Designing a minibinder for a Prevotellaceae peptidase A2 domain protein

A tryptophan on a beta strand is the largest residue of the site considered here. It belongs to the target, a peptidase A2 domain-containing protein from Prevotellaceae, of which the sequence below may be a single domain.

Target sequence: MKKSITQKYPAKAESILSSCFVIKPATNNKLEYCEAKDVLWDTGATNTIISRNIADALGLEPIQKAIIAGIGGNVEAYTYKISLYFAKEGAWIKDLEVLACDLEDNDIIIGMDTITRGDLAITNKNGETWFSFRIPSQEHIEFE

Starting minibinder, 65 residues: MSKKMKKLAKELKKEIEKHGNEALLAAAFENGIKVAPNISVDDLEKEFTEEQLEKLLKALKKMDQ

Here is the predicted structure of the unmutated complex.
Amino acid sequence: MKKSITQKYPAKAESILSSCFVIKPATNNKLEYCEAKDVLWDTGATNTIISRNIADALGLEPIQKAIIAGIGGNVEAYTYKISLYFAKEGAWIKDLEVLACDLEDNDIIIGMDTITRGDLAITNKNGETWFSFRIPSQEHIEFE
Amino acid sequence: MSKKMKKLAKELKKEIEKHGNEALLAAAFENGIKVAPNISVDDLEKEFTEEQLEKLLKALKKMDQ
Repeated sequence: MKKSITQKYPAKAESILSSCFVIKPATNNKLEYCEAKDVLWDTGATNTIISRNIADALGLEPIQKAIIAGIGGNVEAYTYKISLYFAKEGAWIKDLEVLACDLEDNDIIIGMDTITRGDLAITNKNGETWFSFRIPSQEHIEFE
Repeated sequence: MSKKMKKLAKELKKEIEKHGNEALLAAAFENGIKVAPNISVDDLEKEFTEEQLEKLLKALKKMDQ
């Protein structure tokens, strides 16, 4: 059973991008989901954020209100519960509480709140970027 | 609608209840089967062919292991 999300680039990558499915929490009798084709892994982001278009398309139920500082001032946003399914790898990231915002370039930004649930590695041997992420966290890695 | 399709759909619903509604999506993607948004687990025989139901059921039963 696969438990890691992997991207292998034939050259140095400028960013780590994935695709996945966004899944609304199960109700008694419906499966509601959509595809996120542009998923950015961003260790510089504290919070995981989905496009507001995704939250609207899935009819997600807001959990909490949050205030997010932006360039033009504070913006109100809501948090939502989702799960992510990375179909290529057969891997789940379940039960995420995420913010929904207007995103210009991405469907999802995966931030440190999600990344710290597991282990993340980026290696660049021979100028080829490999990305791998697994849940749960299993190992500390220290280079010498 | 055949009795076989109704039996497969009922069995598939039972497996979905066991593994969670998200399991259907995983099984569908693994088998190259498209799933309409907002699919109801009560209408599986209306959404899938007999062959698709068989593949989905097999995939979810594999998750029991």

However plausible they seem, the structures and binding effects that follow were all computed, not measured. The starting design, which could not be placed reliably on the target, served as the first lead, and each variant was built on the lead of the moment.

The N38I+S40D variant's predicted binding paralleled that of the starting design. It put a hydrophobic side chain and an acid on the binder's strand, but the binding mode remained uncertain, and neither change was kept.

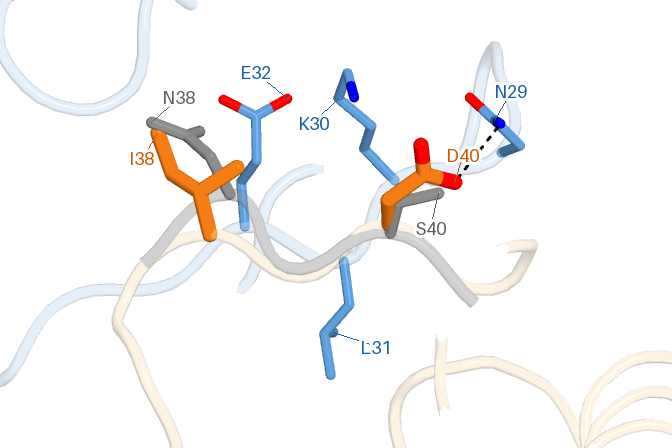
N38I+S40D with target N29, K30, L31 and E32, showing old side chains in gray, new ones in orange and target residues in blue. Each close-up shows one of several predicted models, with close polar atoms joined by dashes; only those that persist from model to model count as bonds in the text.

V35I+S40D was predicted to leave the binder about as able to bind the target. The same acid, now paired with a slightly larger loop residue, again produced no dependable placement. The lead stayed as it was.

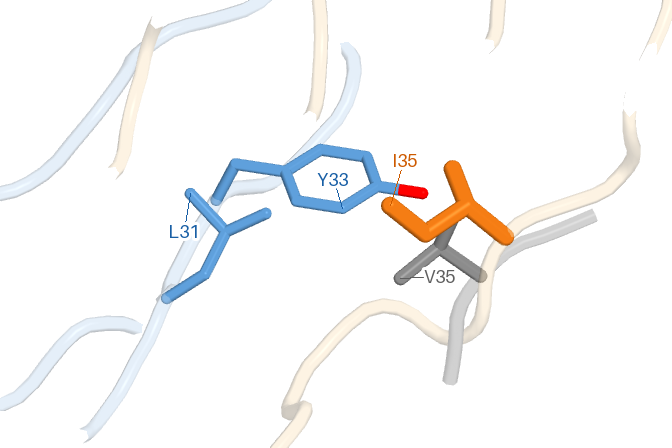
V35I with target L31 and Y33.

The expected effect of L24K+L25Y was weaker binding. Two leucines in the binder's second helix gave way to a charged residue and a bulky aromatic one. Losing aliphatic surface may have hurt, although there were no trustworthy contacts to confirm it.

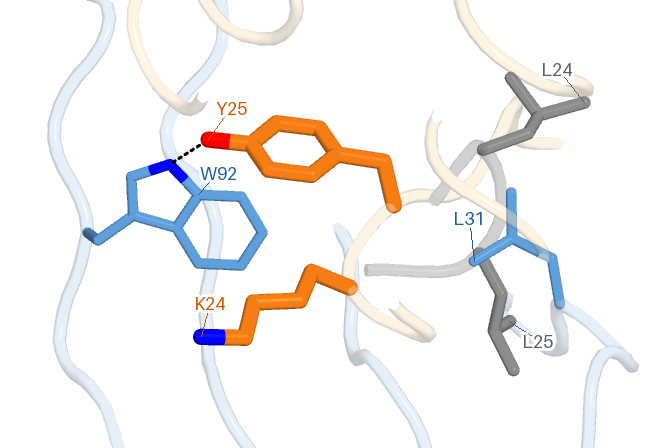
L24K+L25Y with target L31 and W92, the old binder laid onto the new pose.

L24R+E30H underperformed the current lead in predicted binding. The second helix traded a leucine for a positive charge and lost an acid. With the complex still unresolved, the loss could not be traced to either change.

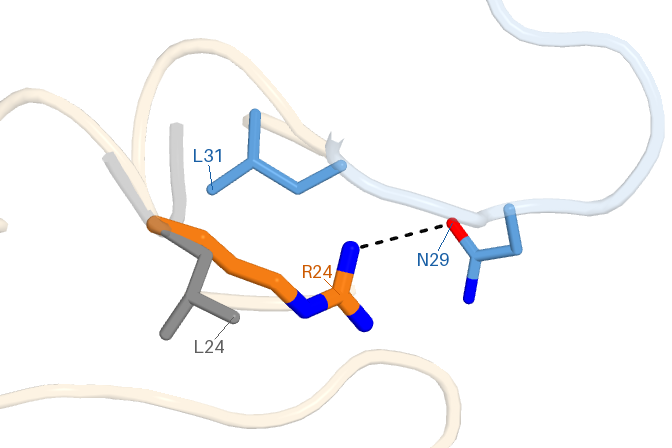
L24R with target N29 and L31.

N21Q+E22K+L24M+F29D was modelled as less able to bind. Along the same helix it lengthened an amide, reversed a charge, made one hydrophobic residue more flexible and turned another into an acid. No reliable structure showed which mattered.

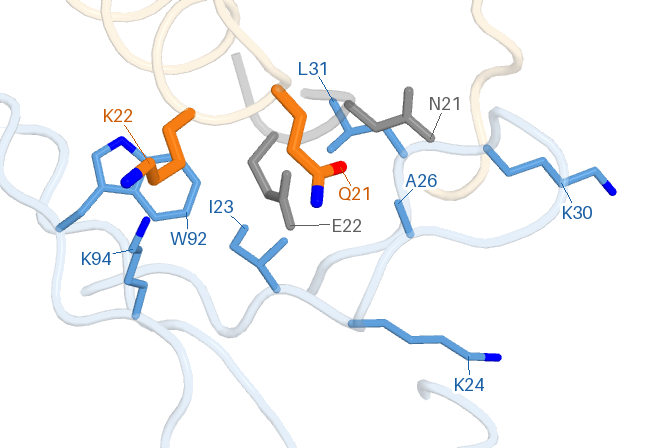
N21Q+E22K with target I23, K24, A26, K30, L31, W92 and K94.

With N21Q+L25Y, binding was predicted to weaken. Both second-helix changes added size and had appeared in earlier losing variants, but the binder's position was again too uncertain to reveal a cause. The starting design remained the lead.

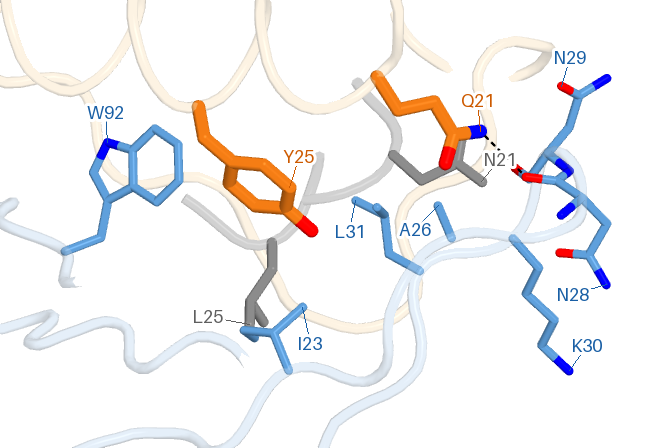
N21Q+L25Y with target I23, A26, N28, N29, K30, L31 and W92.

F29V outperformed the current lead in predicted binding and replaced it. For the first time the binder took up a well-defined position, with V29 of its second helix resting against target F21 and Y85. Because this change came alone, it earned the credit. A compact valine probably fitted against those two rings where phenylalanine was too large to let the helix settle.

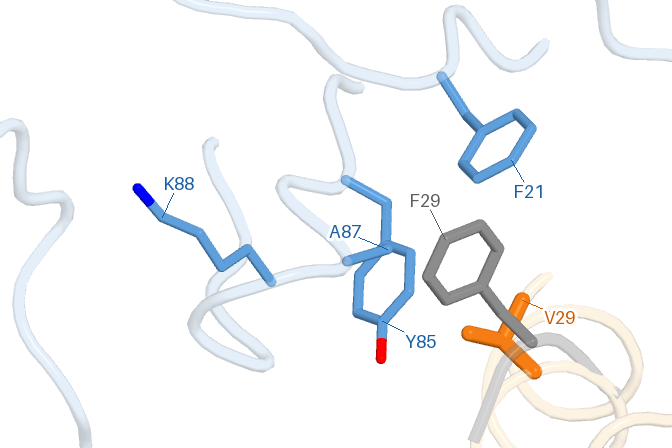
F29V with target F21, Y85, A87 and K88.

N21H+N38T was predicted to leave the binder better able to bind, and both changes were kept. In the second helix, N21 had lain against target A26, K30 and L31 and hydrogen-bonded to the backbone of K30. H21 gave up that bond and met target A26, N29 and K30. On the binder's strand, N38 had only grazed target K30, L31 and E32, whereas T38 sat against E32. Threonine's preference for strands may have helped, as may the flat histidine ring against the target's loop.

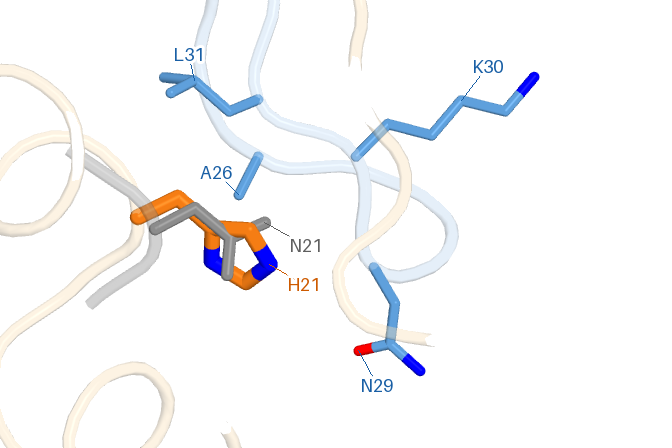
N21H with target A26, N29, K30 and L31.

A23S+T38V made computed binding neither stronger nor weaker and was set aside. In the second helix, A23 had brushed target W92, while S23 made no lasting contact. V38 met target E32 as threonine had, suggesting that the hydroxyl was dispensable. Binder E22 gained a salt bridge to target K94, without a net benefit.

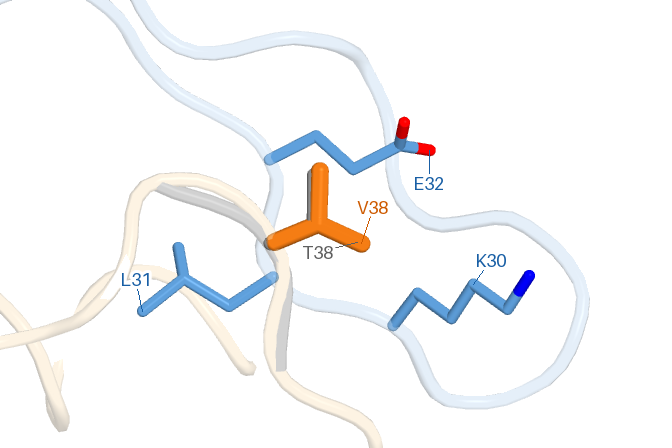
T38V with target K30, L31 and E32.

The predicted binding of L25K+I39T fell far short of the current lead's. The binder lost its defined position altogether. Its L25 had nestled among target F21, I23, L31 and Y33, and burying a lysine's charge in that hydrophobic patch was the likelier cause. However, strand residue I39, whose backbone had hydrogen-bonded to that of target L31, changed too and could have contributed.

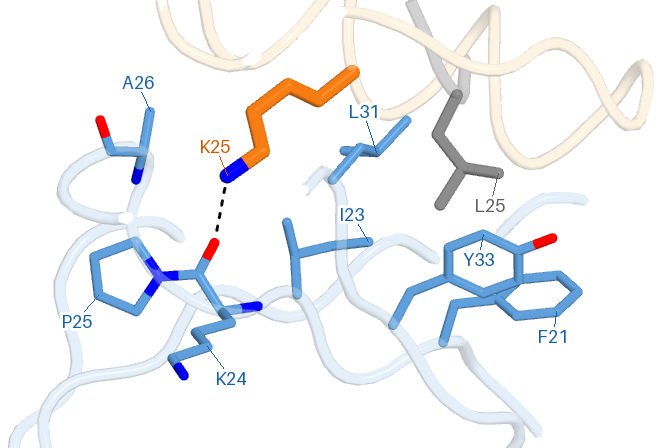
L25K with target F21, I23, K24, P25, A26, L31 and Y33.

L24V+V29F was expected to leave the binder less able to bind. Binder L24 had covered target L31, and V29 had met target F21. With the first shortened and the second enlarged, placement became uncertain again. This fitted the idea that phenylalanine was too bulky at position 29, though L24V may have added to the loss.

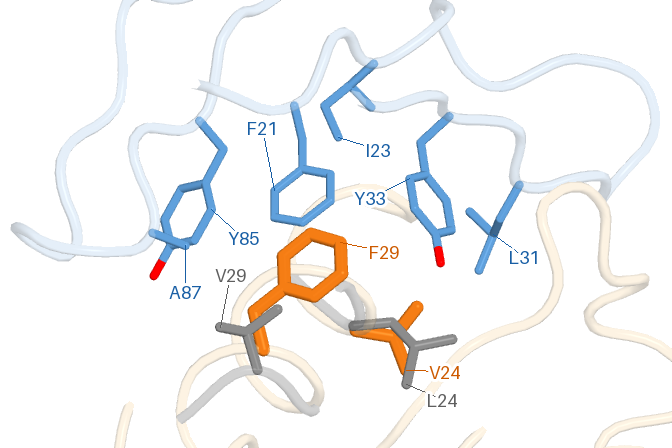
L24V+V29F with target F21, I23, L31, Y33, Y85 and A87.

The predicted effect of A23S+I39V was stronger binding, making it the new lead. S23 skimmed target W92 as alanine had, and V39 preserved the backbone hydrogen bond to target L31. The salt bridge from binder E22 to target K94 appeared again, so serine may have encouraged it. Since that bridge had brought no net gain in A23S+T38V, it could not explain the result alone, and the smaller strand residue at 39 may have mattered.

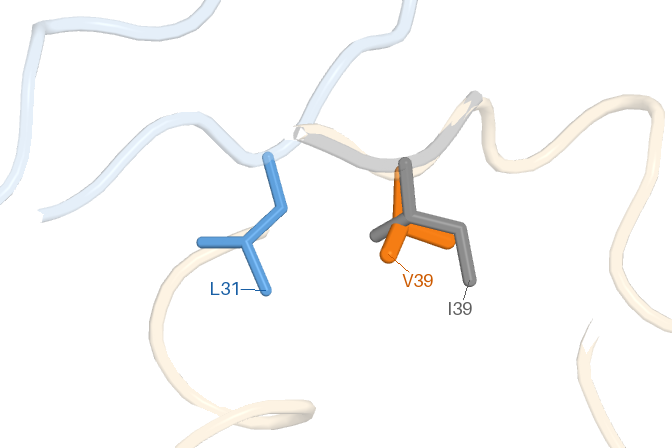
I39V with target L31.

E54K roughly matched the current lead in modelled binding and was not retained. Neither the acid nor the base at this third-helix position made a persistent target contact, which probably explained why a charge reversal mattered so little.

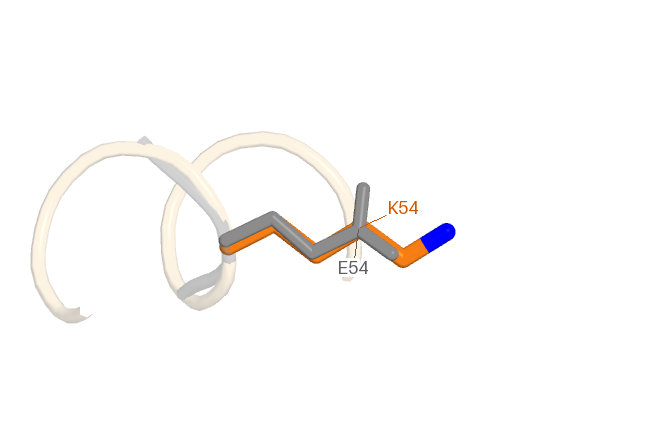
E54K, with no target residue close enough to draw.

S40D+E47Y was predicted to make the binder better at binding and became the lead. On the strand, D40 touched target N29 and K30 only lightly, like the serine before it, and loop position 47 had no steady contact before or after. Nearby, binder D42 gained a hydrogen bond to target N29. An acid near target K30 could have been favorable, but S40D had already appeared in two neutral variants, so the credit remained unclear.

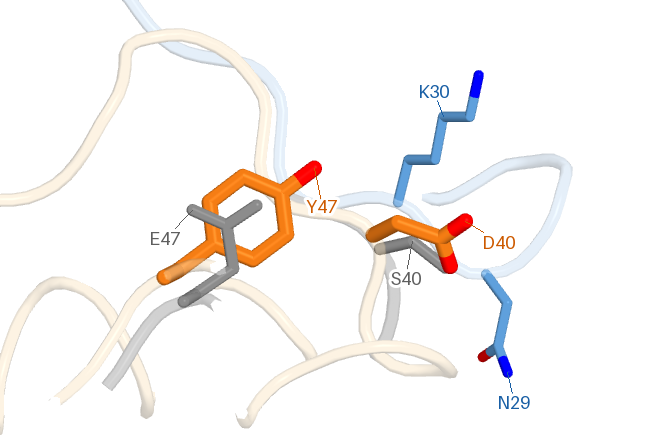
S40D+E47Y with target N29 and K30.

With K13A+E17F+I33V+Q52E, binding was expected to strengthen, and all four changes were carried forward. K13 and E17 in the binder's first helix had made glancing contact with target N29, which their replacements lost. Loop position 33 and third-helix position 52 engaged the target in neither form. The contacts did not explain the gain, though an effect on the binder's own fold was possible.

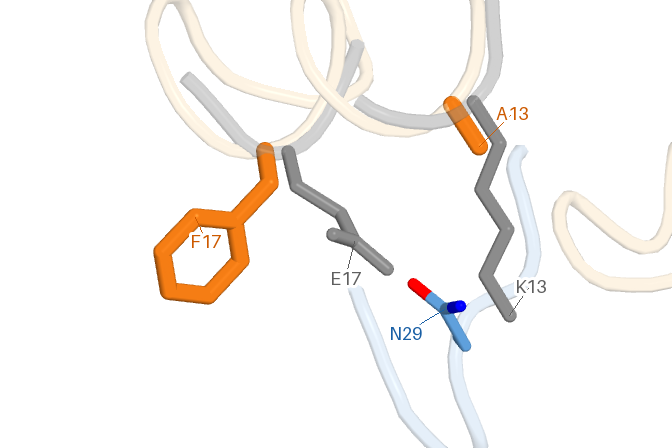
K13A+E17F with target N29.

H21M+L24F underperformed the current lead by a wide margin in predicted binding. M21 still lay against target A26, N29 and K30 and also reached L31, but it lacked histidine's hydrogen bond to target N29. F24 covered target L31 as leucine had. Meanwhile, binder E22 lost both its packing and its salt bridge with target K94. The new side chains may have shifted the helix, sacrificing polar interactions that extra hydrophobic surface could not replace.

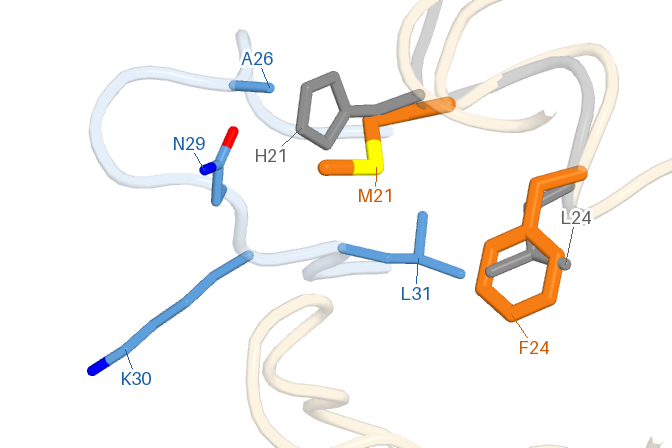
H21M+L24F with target A26, N29, K30 and L31.

The best design overall was therefore the lead produced by K13A+E17F+I33V+Q52E, which also carried N21H, A23S, F29V, N38T, I39V, S40D and E47Y. It was predicted to bind far better than the start, with a confidently modelled interface.

Final sequence: MSKKMKKLAKELAKEIFKHGHESLLAAAVENGVKVAPTVDVDDLEKYFTEEELEKLLKALKKMDQ

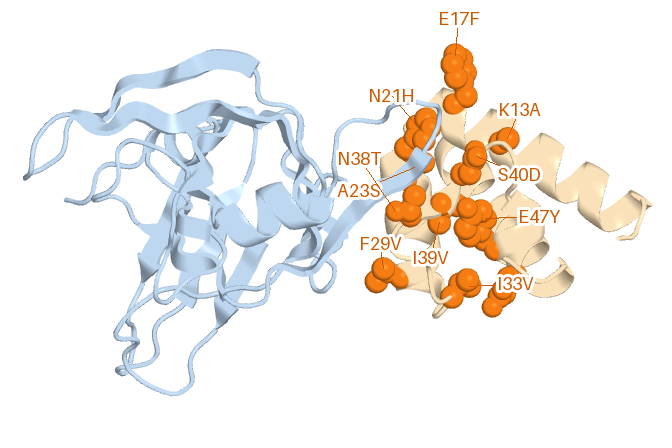
The whole final complex, with the target in pale blue, the binder in pale orange and side chains that differ from the start as orange spheres.

For this target, the predictions favored a helix presenting aliphatic side chains to a largely aromatic patch. Binder L25 sat among target F21, I23, L31 and Y33, supported by leucine at 24 against target L31, alanine at 26 against target Y85 and W92, and a compact valine at 29, the only gain isolated to one change. Polar residues bordered the patch, with binder H21 hydrogen-bonding to target N29, binder E22 pairing with target K94, and binder E30 hydrogen-bonding to target Y85.

They also favored an extended segment running alongside the target's strand. The backbones of binder V35 and P37 bonded to target Y33, that of V39 to target L31, and that of V41 to target N29. Small beta-branched residues suited binder positions 38 and 39, and acids at 40 and 42 met target K30 and N29 respectively. The predictions argued against phenylalanine at binder position 29 and, on the evidence of combined changes only, against lysine or tyrosine at 25, replacing the leucine at 24, or giving up the hydrogen-bonding side chain at 21.